# Tuning an antibody against a helical face of Mycoplasma NusB

A lysine sat at the center of this site on NusB, a transcription antitermination protein from Mycoplasma, with both chains of the starting antibody Fv reaching toward it. The structures and binding effects described here all came from a prediction model, so they are plausible estimates and none was measured.

Target sequence: MDSIDKIKKTVNFSYDRMKQRMEYISILYQCELLEKDINIDKLFDDININENKVQTIEKLKFTLPKIKHLLKLATNDRQWEQIEPLIRAILIYGVFEMNFNEPALVINEMINITKIYSPGNAYKFVNGILDKFKR

Starting antibody: VH: QVQLVQSGSEVKKPGASVTVSCKASGYTFTDYLIHWVRQAPGQGLEWIGWITPFLGFTNYGQKFEDRVSMTRETSISTAYMELRSLRSDDTAVYYCLTTSLFDPSSDEYWGQGTLVTVSS VL: DIQMTQSPSTLSASVGDRVTITCRASQTIDTYLAWYQQKPGKAPNILIYKASSLANGVPARFSGGGSGTEFTLTISGLQPDDFATYYCQQDYGTTYTFGQGTKVEIK

This is the structural model for those sequences.
Amino acid sequence: MDSIDKIKKTVNFSYDRMKQRMEYISILYQCELLEKDINIDKLFDDININENKVQTIEKLKFTLPKIKHLLKLATNDRQWEQIEPLIRAILIYGVFEMNFNEPALVINEMINITKIYSPGNAYKFVNGILDKFKR
Amino acid sequence: QVQLVQSGSEVKKPGASVTVSCKASGYTFTDYLIHWVRQAPGQGLEWIGWITPFLGFTNYGQKFEDRVSMTRETSISTAYMELRSLRSDDTAVYYCLTTSLFDPSSDEYWGQGTLVTVSS
Amino acid sequence: DIQMTQSPSTLSASVGDRVTITCRASQTIDTYLAWYQQKPGKAPNILIYKASSLANGVPARFSGGGSGTEFTLTISGLQPDDFATYYCQQDYGTTYTFGQGTKVEIK
Repeated sequence: MDSIDKIKKTVNFSYDRMKQRMEYISILYQCELLEKDINIDKLFDDININENKVQTIEKLKFTLPKIKHLLKLATNDRQWEQIEPLIRAILIYGVFEMNFNEPALVINEMINITKIYSPGNAYKFVNGILDKFKR
Repeated sequence: QVQLVQSGSEVKKPGASVTVSCKASGYTFTDYLIHWVRQAPGQGLEWIGWITPFLGFTNYGQKFEDRVSMTRETSISTAYMELRSLRSDDTAVYYCLTTSLFDPSSDEYWGQGTLVTVSS
Repeated sequence: DIQMTQSPSTLSASVGDRVTITCRASQTIDTYLAWYQQKPGKAPNILIYKASSLANGVPARFSGGGSGTEFTLTISGLQPDDFATYYCQQDYGTTYTFGQGTKVEIK
């Protein structure tokens, strides 16, 4: 049973990390879909909010315009506004997280998220764009 | 200790170009934005643009985008700003400075400034 | 571009005075505002970042306040070293915009 328990722990840890990433991506998705900025004050309405999440979202809000500028330059073959809002959110978050975690790990996680929520070949586009931001 | 050291002063004629260099030390050159800002004699500060050293991507002030080029040489931790088609009102002290991409912070560092004089 | 307007342009004061400099933004910039001090012949030095956070090594007599479109720099108990020019600067979005500056002169 140790093997099954280890598998369960690994699956739960991976799910928790993916859930955390999806929380940030969902905020960005709403901003891209509705053409609005991140609202920090509304975060305190969430019973599950904690100090680390607030700090992360504050950093994301500050850097969001700069990351979007860089992504517009990196997607010069294609108008930024023509990219689906969810894919834009995944790209924004991927560029953001690569400054705090290993780029290969982040890209792989963004590809996995893209496969779950946008079937087809969108993950190849995500991979190609994010690969330009590896340090 | 972060240090930005700029090239020496320049005297130029109208219509010429100038390139100012900014050599960085004491930090990881590719982790920060590098900005260029100028100050004409007796005037306020004017932002020219920024460059991302790791990508070489730039963002220029609208006033300058037709005349300015910002580049970098990462192997020697040096940023460059070229201003073309100089005119007398480009006479100013030109500064480079670093800022964080991700946080507002007090960890901003300024170069010593480079006087560029444009006269006939 | 976001326009930053400082007032006053020049301020005469004596050692020991409390002085306040105001900065207005043409649109909301949340708290993404910095204050700089510049002395003649020197590069500017940051005093305040994020509207109210004191930079390292800056004396406690300096304080910043405000959010959105209206911001203040206050110097409580002006010292001889404080006679300088002060600039506000926004870091909202992709560009940087400075106020026109406020010169604090000895009375």

H: marks the heavy chain and L: the light chain, each numbered sequentially, while target residues have no prefix. The central lysine, Lys66, began in a salt bridge with L:Asp91. CDR-H2 lay over His69, Leu70, Leu73 and Phe133, while CDR-H3 reached Phe62, Thr63, Asn99 and Phe100. Each step was compared with the template, meaning the best design up to that point.

## Step 1: H:L55G, L:D91L and L:Y96L

With H:L55G, L:D91L and L:Y96L, predicted affinity was essentially unchanged. Glycine gave up the contact of H:Leu55 with Phe133, but H:Phe57 picked that residue up, which may have compensated. L:Leu91 stayed against Phe62 and had a backbone hydrogen bond to Lys66 in place of the salt bridge. L:Tyr96 had only grazed Lys66, and leucine made no consistent contact. The starting design remained the template.

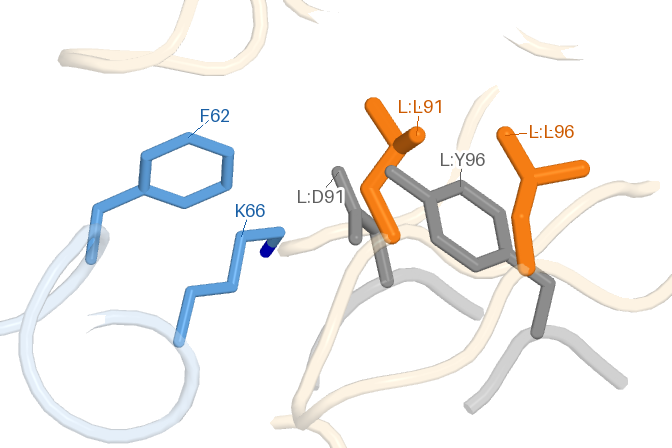
L:D91L and L:Y96L near Phe62 and Lys66, with old side chains in gray, new ones in orange and target residues in blue. Only one of the repeated predictions is pictured each time, with dashes for its possible hydrogen bonds; a bond that most other predictions lack is treated as absent in the text.

## Step 2: H:F102Q

H:F102Q was predicted to bind far more weakly and was dropped. The phenylalanine in CDR-H3 had nestled among Thr63, Phe96, Asn99 and Phe100, and with glutamine the model could no longer place the antibody reliably. A polar amide was probably a poor match for this partly aromatic patch.

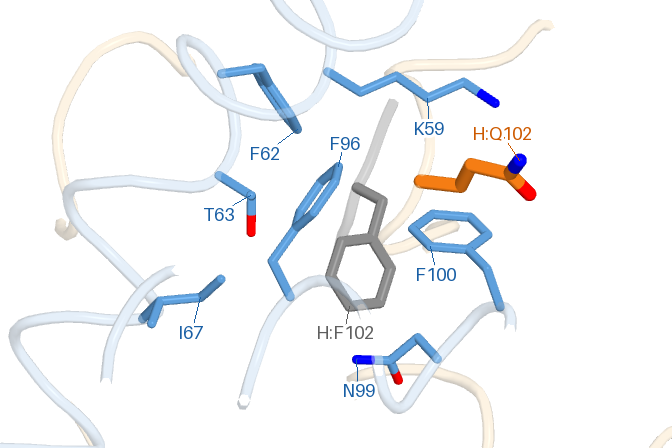
H:F102Q overlaid on the template's pose, with Thr63, Phe96, Asn99 and Phe100.

## Step 3: H:F54L, L:Y32L and L:Y96L

The combination of H:F54L, L:Y32L and L:Y96L was expected to reduce affinity, so the template stayed. H:Leu54 still met Arg135 and L:Leu32 still met Phe62, but the light touch of L:Tyr96 on Lys66 disappeared, as did the contact between H:Asp103 and Lys59. Leucines may have covered these partners less well than flat rings, though no single substitution could be blamed.

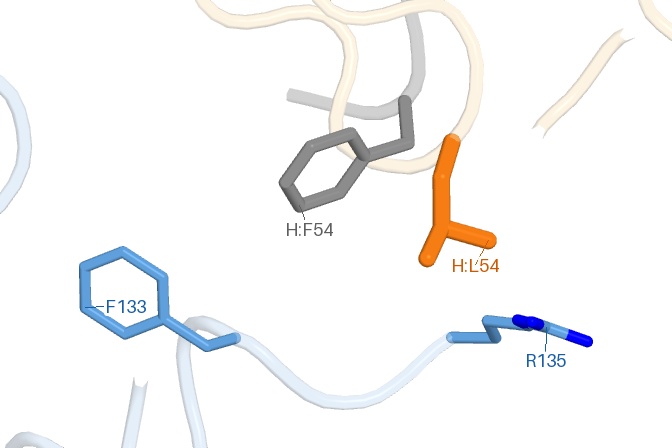
H:F54L beside Phe133 and Arg135.

## Step 4: H:F57Y

H:F57Y was predicted to bind more tightly and became the template. In CDR-H2, the tyrosine kept the ring's contacts with Leu70 and Leu73 and extended to Ala74, although H:Asp103 lost Lys59. No new hydrogen bond appeared, so the benefit plausibly came from a longer side chain covering more of the helix.

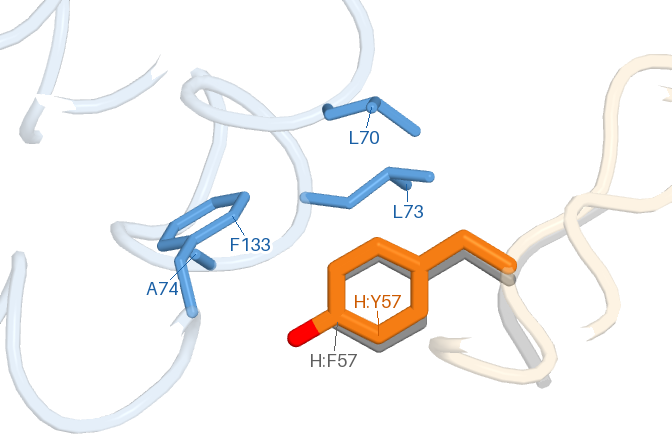
H:F57Y with Leu70, Leu73, Ala74 and Phe133.

## Step 5: H:D103P, H:P104N and L:Y32F

Making H:D103P, H:P104N and L:Y32F left the antibody much less likely to bind, by the model, and they were discarded. H:Pro104 and L:Tyr32 had both rested on Phe62, with H:Asp103 at its fringe. The variant had no dependable binding geometry. Shifting a proline along CDR-H3 could have reshaped the loop, but that effect was not separated from the loss of the tyrosine hydroxyl.

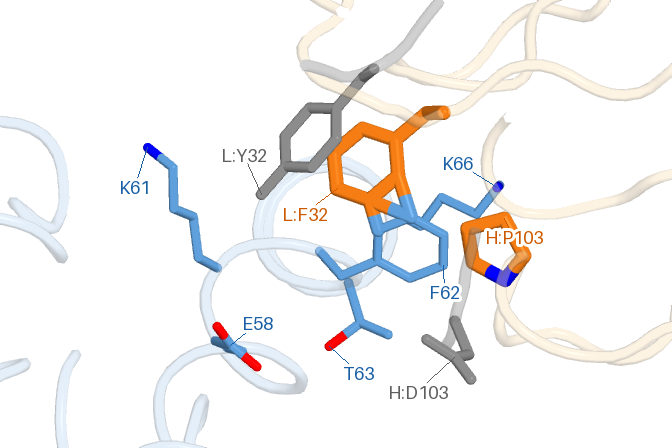
L:Y32F and H:D103P near Lys61, Phe62, Thr63 and Lys66.

## Step 6: H:F54Y, L:Y92W and L:G93K

Predicted binding fell sharply with H:F54Y, L:Y92W and L:G93K, and none was kept. In the template, H:Phe54 lay along Phe133, Lys134 and Arg135, L:Tyr92 hydrogen bonded to Asp37, and L:Gly93 made a backbone hydrogen bond to Lys66. The new complex was too uncertain to read. One possible cause was replacing glycine with a long, positive side chain next to the target's own lysine.

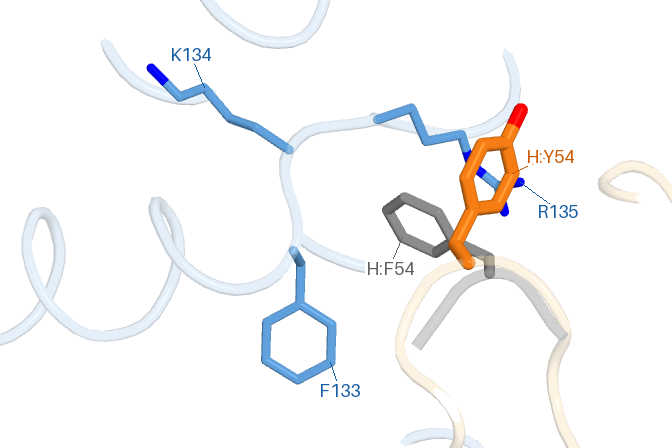
H:F54Y overlaid on the template's pose, beside Phe133, Lys134 and Arg135.

## Step 7: L:D91I

L:D91I made no appreciable difference to predicted affinity and was not adopted. Isoleucine maintained this CDR-L3 position's contact with Phe62, but the salt bridge to Lys66 was gone, and H:Leu33 lost its contact with that lysine. As in step 1, the charge pair seemed dispensable, perhaps because stripping water from an aspartate costs about as much as the pairing returns.

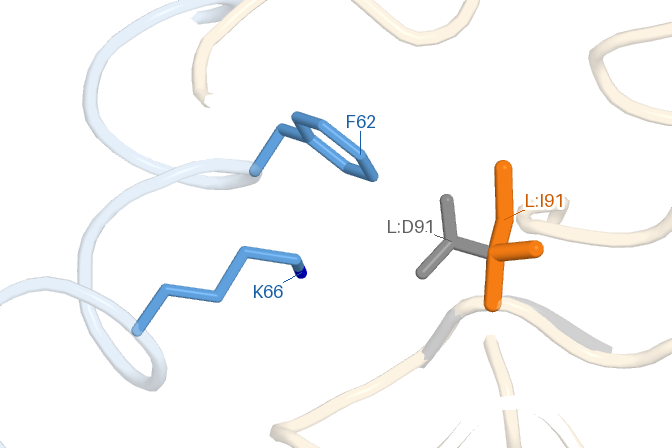
L:D91I with Phe62 and Lys66.

## Step 8: H:L33I, H:T58D, L:Y32F and L:T94Y

Together, H:L33I, H:T58D, L:Y32F and L:T94Y were expected to reduce affinity greatly, and the template was retained. The original residues had spanned the central helix: H:Leu33 on Lys66, H:Thr58 in a backbone hydrogen bond to His69, L:Tyr32 on Phe62, and L:Thr94 against Pro65 and His69. The model found no convincing arrangement for the variant. A bulky L:Tyr94 might have crowded the helix, but the other substitutions were also suspects.

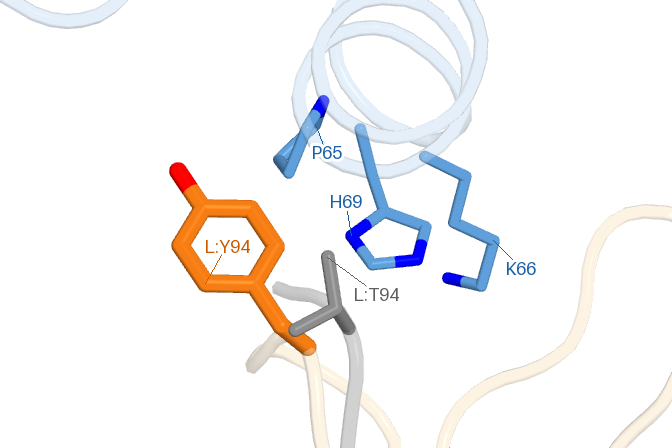
L:T94Y overlaid on the template's pose, with Pro65, Lys66 and His69.

## Step 9: H:F54W, H:T58D, L:Y32D and L:G93W

A variant carrying H:F54W, H:T58D, L:Y32D and L:G93W was far less likely to bind, by the model, and was set aside. It altered the residues contacting Phe133 through Arg135, His69, Phe62 and Lys66, and its placement became unreliable. Aspartate beside the Phe62 ring looked unfavorable, as did tryptophan in a glycine's space, though neither was tested alone.

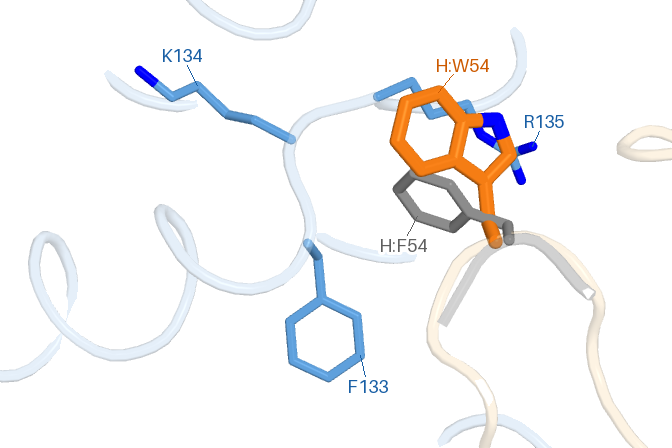
H:F54W overlaid on the template's pose, next to Phe133, Lys134 and Arg135.

## Step 10: H:L55F, H:F102L and H:D103E

H:L55F, H:F102L and H:D103E were expected to enhance affinity, and all were carried into the template. H:Phe55 kept Phe133 and exchanged Leu70 for Arg135. H:Tyr57 also reached Phe133, while H:Phe54 lost Lys134. H:Leu102 held Asn99 and Phe100 but relinquished Thr63 and Phe96, and H:Glu103 only brushed Lys59 and Phe62.

More aromatic contact around Phe133 may have helped, but the contacts did not clearly explain the gain. Read alongside step 2, the result suggested that H:102 needed hydrophobic character more than a ring.

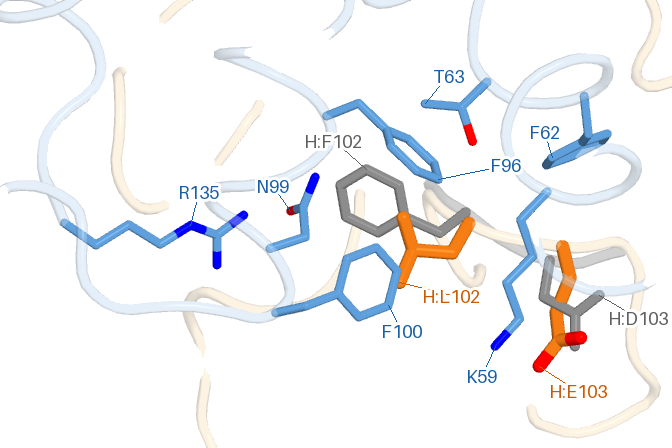
H:F102L and H:D103E with Lys59, Phe62, Thr63, Phe96, Asn99 and Phe100.

## Step 11: H:L101F

H:L101F was predicted to bind about as well as the template, which stayed in place. The ring kept leucine's contacts with Thr63 and Lys66 and added Ile67 and Asn99. Nearby, H:Trp50 gained Lys66, and H:Phe55 gained Leu70 and Val95. The backbone hydrogen bond to Thr63 was lost, however, possibly canceling the extra packing.

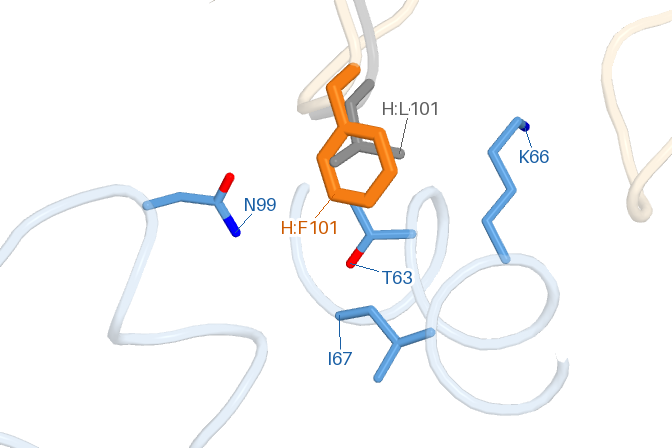
H:L101F among Thr63, Lys66, Ile67 and Asn99.

## Step 12: H:D31Q, H:F54S, H:F55V and H:T58Y

Expected affinity held steady with H:D31Q, H:F54S, H:F55V and H:T58Y, so they were not taken forward. H:Gln31 hydrogen bonded to Asn99, whereas the aspartate had by then only skimmed Arg135. H:Ser54 still touched Arg135, and H:Val55 kept Phe133 but lost Arg135. H:Tyr58 preserved the backbone hydrogen bond to His69. Either the rings at H:54 and H:55 were not essential or the new bond offset their removal.

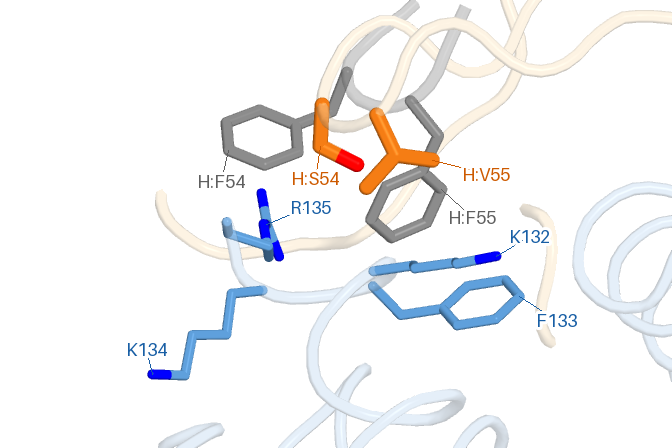
H:F55V and H:F54S beside Lys132, Phe133, Lys134 and Arg135.

## Step 13: H:F54K, H:L101F, L:D30E and L:D91I

The model predicted tighter binding for H:F54K, H:L101F, L:D30E and L:D91I, making this the new template. H:Lys54 left Arg135 and lay loosely near Met98 and Asn99. H:Phe101 reproduced the broader packing of step 11, including the gains at H:Trp50 and H:Phe55. L:Ile91 stayed on Phe62 without the Lys66 salt bridge. Like the aspartate before it, L:Glu30 paired with Lys61 while sitting near the negative Asp37.

H:L101F and L:D91I had each been neutral alone, the latter on an earlier template. The gain could therefore have come from their combination or from the other substitutions.

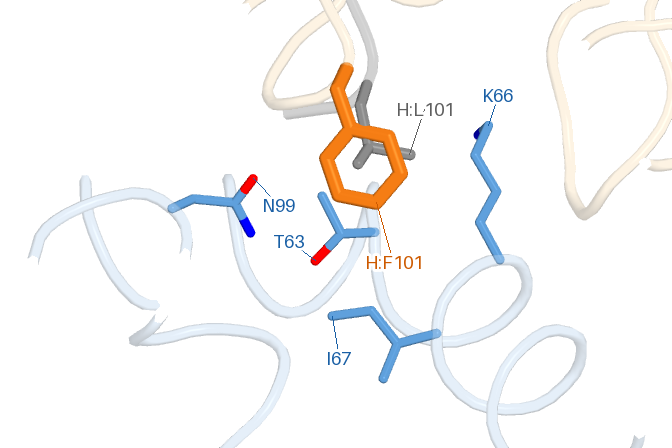
H:L101F with Thr63, Lys66, Ile67 and Asn99.

## Step 14: H:S100R, H:F101L and L:Y32V

H:S100R, H:F101L and L:Y32V were predicted to bind much more weakly and were rejected. H:Arg100, like the serine, hardly reached Phe62, and L:Val32 remained against it. H:Leu101 made only glancing contact with Phe62, Thr63 and Asn99. Elsewhere, H:Leu33 lost Lys66, H:Thr52 lost Leu70, and H:Phe55 lost Val95. Since leucine had served at H:101 before, the loosening probably involved the other substitutions or the changed background.

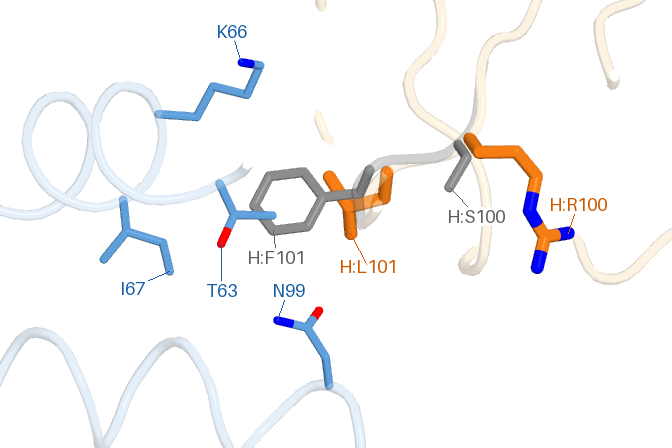
H:F101L and H:S100R near Thr63, Lys66, Ile67 and Asn99.

## The resulting antibody

The step 13 design was the best overall, with a confidently modelled interface and much tighter predicted binding than the start. It carried H:F54K, H:L55F, H:F57Y, H:L101F, H:F102L, H:D103E, L:D30E and L:D91I.

Final sequence: VH: QVQLVQSGSEVKKPGASVTVSCKASGYTFTDYLIHWVRQAPGQGLEWIGWITPKFGYTNYGQKFEDRVSMTRETSISTAYMELRSLRSDDTAVYYCLTTSFLEPSSDEYWGQGTLVTVSS VL: DIQMTQSPSTLSASVGDRVTITCRASQTIETYLAWYQQKPGKAPNILIYKASSLANGVPARFSGGGSGTEFTLTISGLQPDDFATYYCQQIYGTTYTFGQGTKVEIK

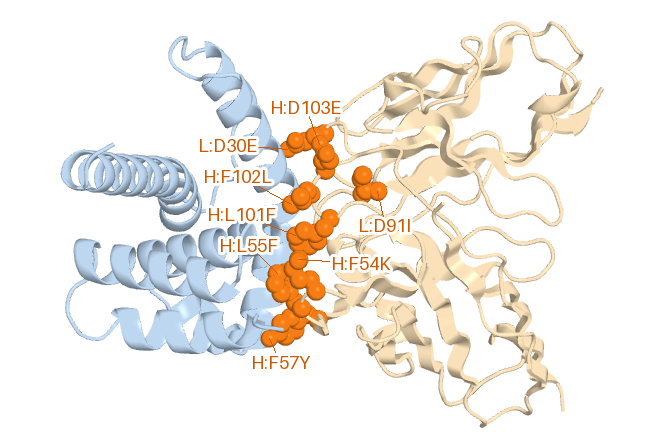
The whole final complex, with the target in pale blue, the antibody in pale orange and side chains that differ from the start as orange spheres.

## What this target wants

The predictions favored broad hydrophobic coverage of the helices. In CDR-H2, that meant tyrosine at H:57 over Leu70, Leu73 and Phe133, supported by H:Trp50 and H:Phe55, although H:55 accepted smaller residues in combination. In CDR-H3, H:101 suited phenylalanine or leucine near Thr63 and Lys66, and H:102 needed a hydrophobic side chain against Asn99 and Phe100.

Lys66 did not require an acidic partner. In the best design, L:Gly93 and L:Tyr96 hydrogen bonded to it, while L:Ile91 joined L:Tyr32 and H:Pro104 around Phe62. An acid at L:30 paired with Lys61 throughout the templates.

The clearest thing to avoid was polar glutamine at H:102. The predictions also favored keeping L:Tyr32, L:Gly93 and H:Pro104, since every variant that replaced them fared worse, though always alongside other substitutions.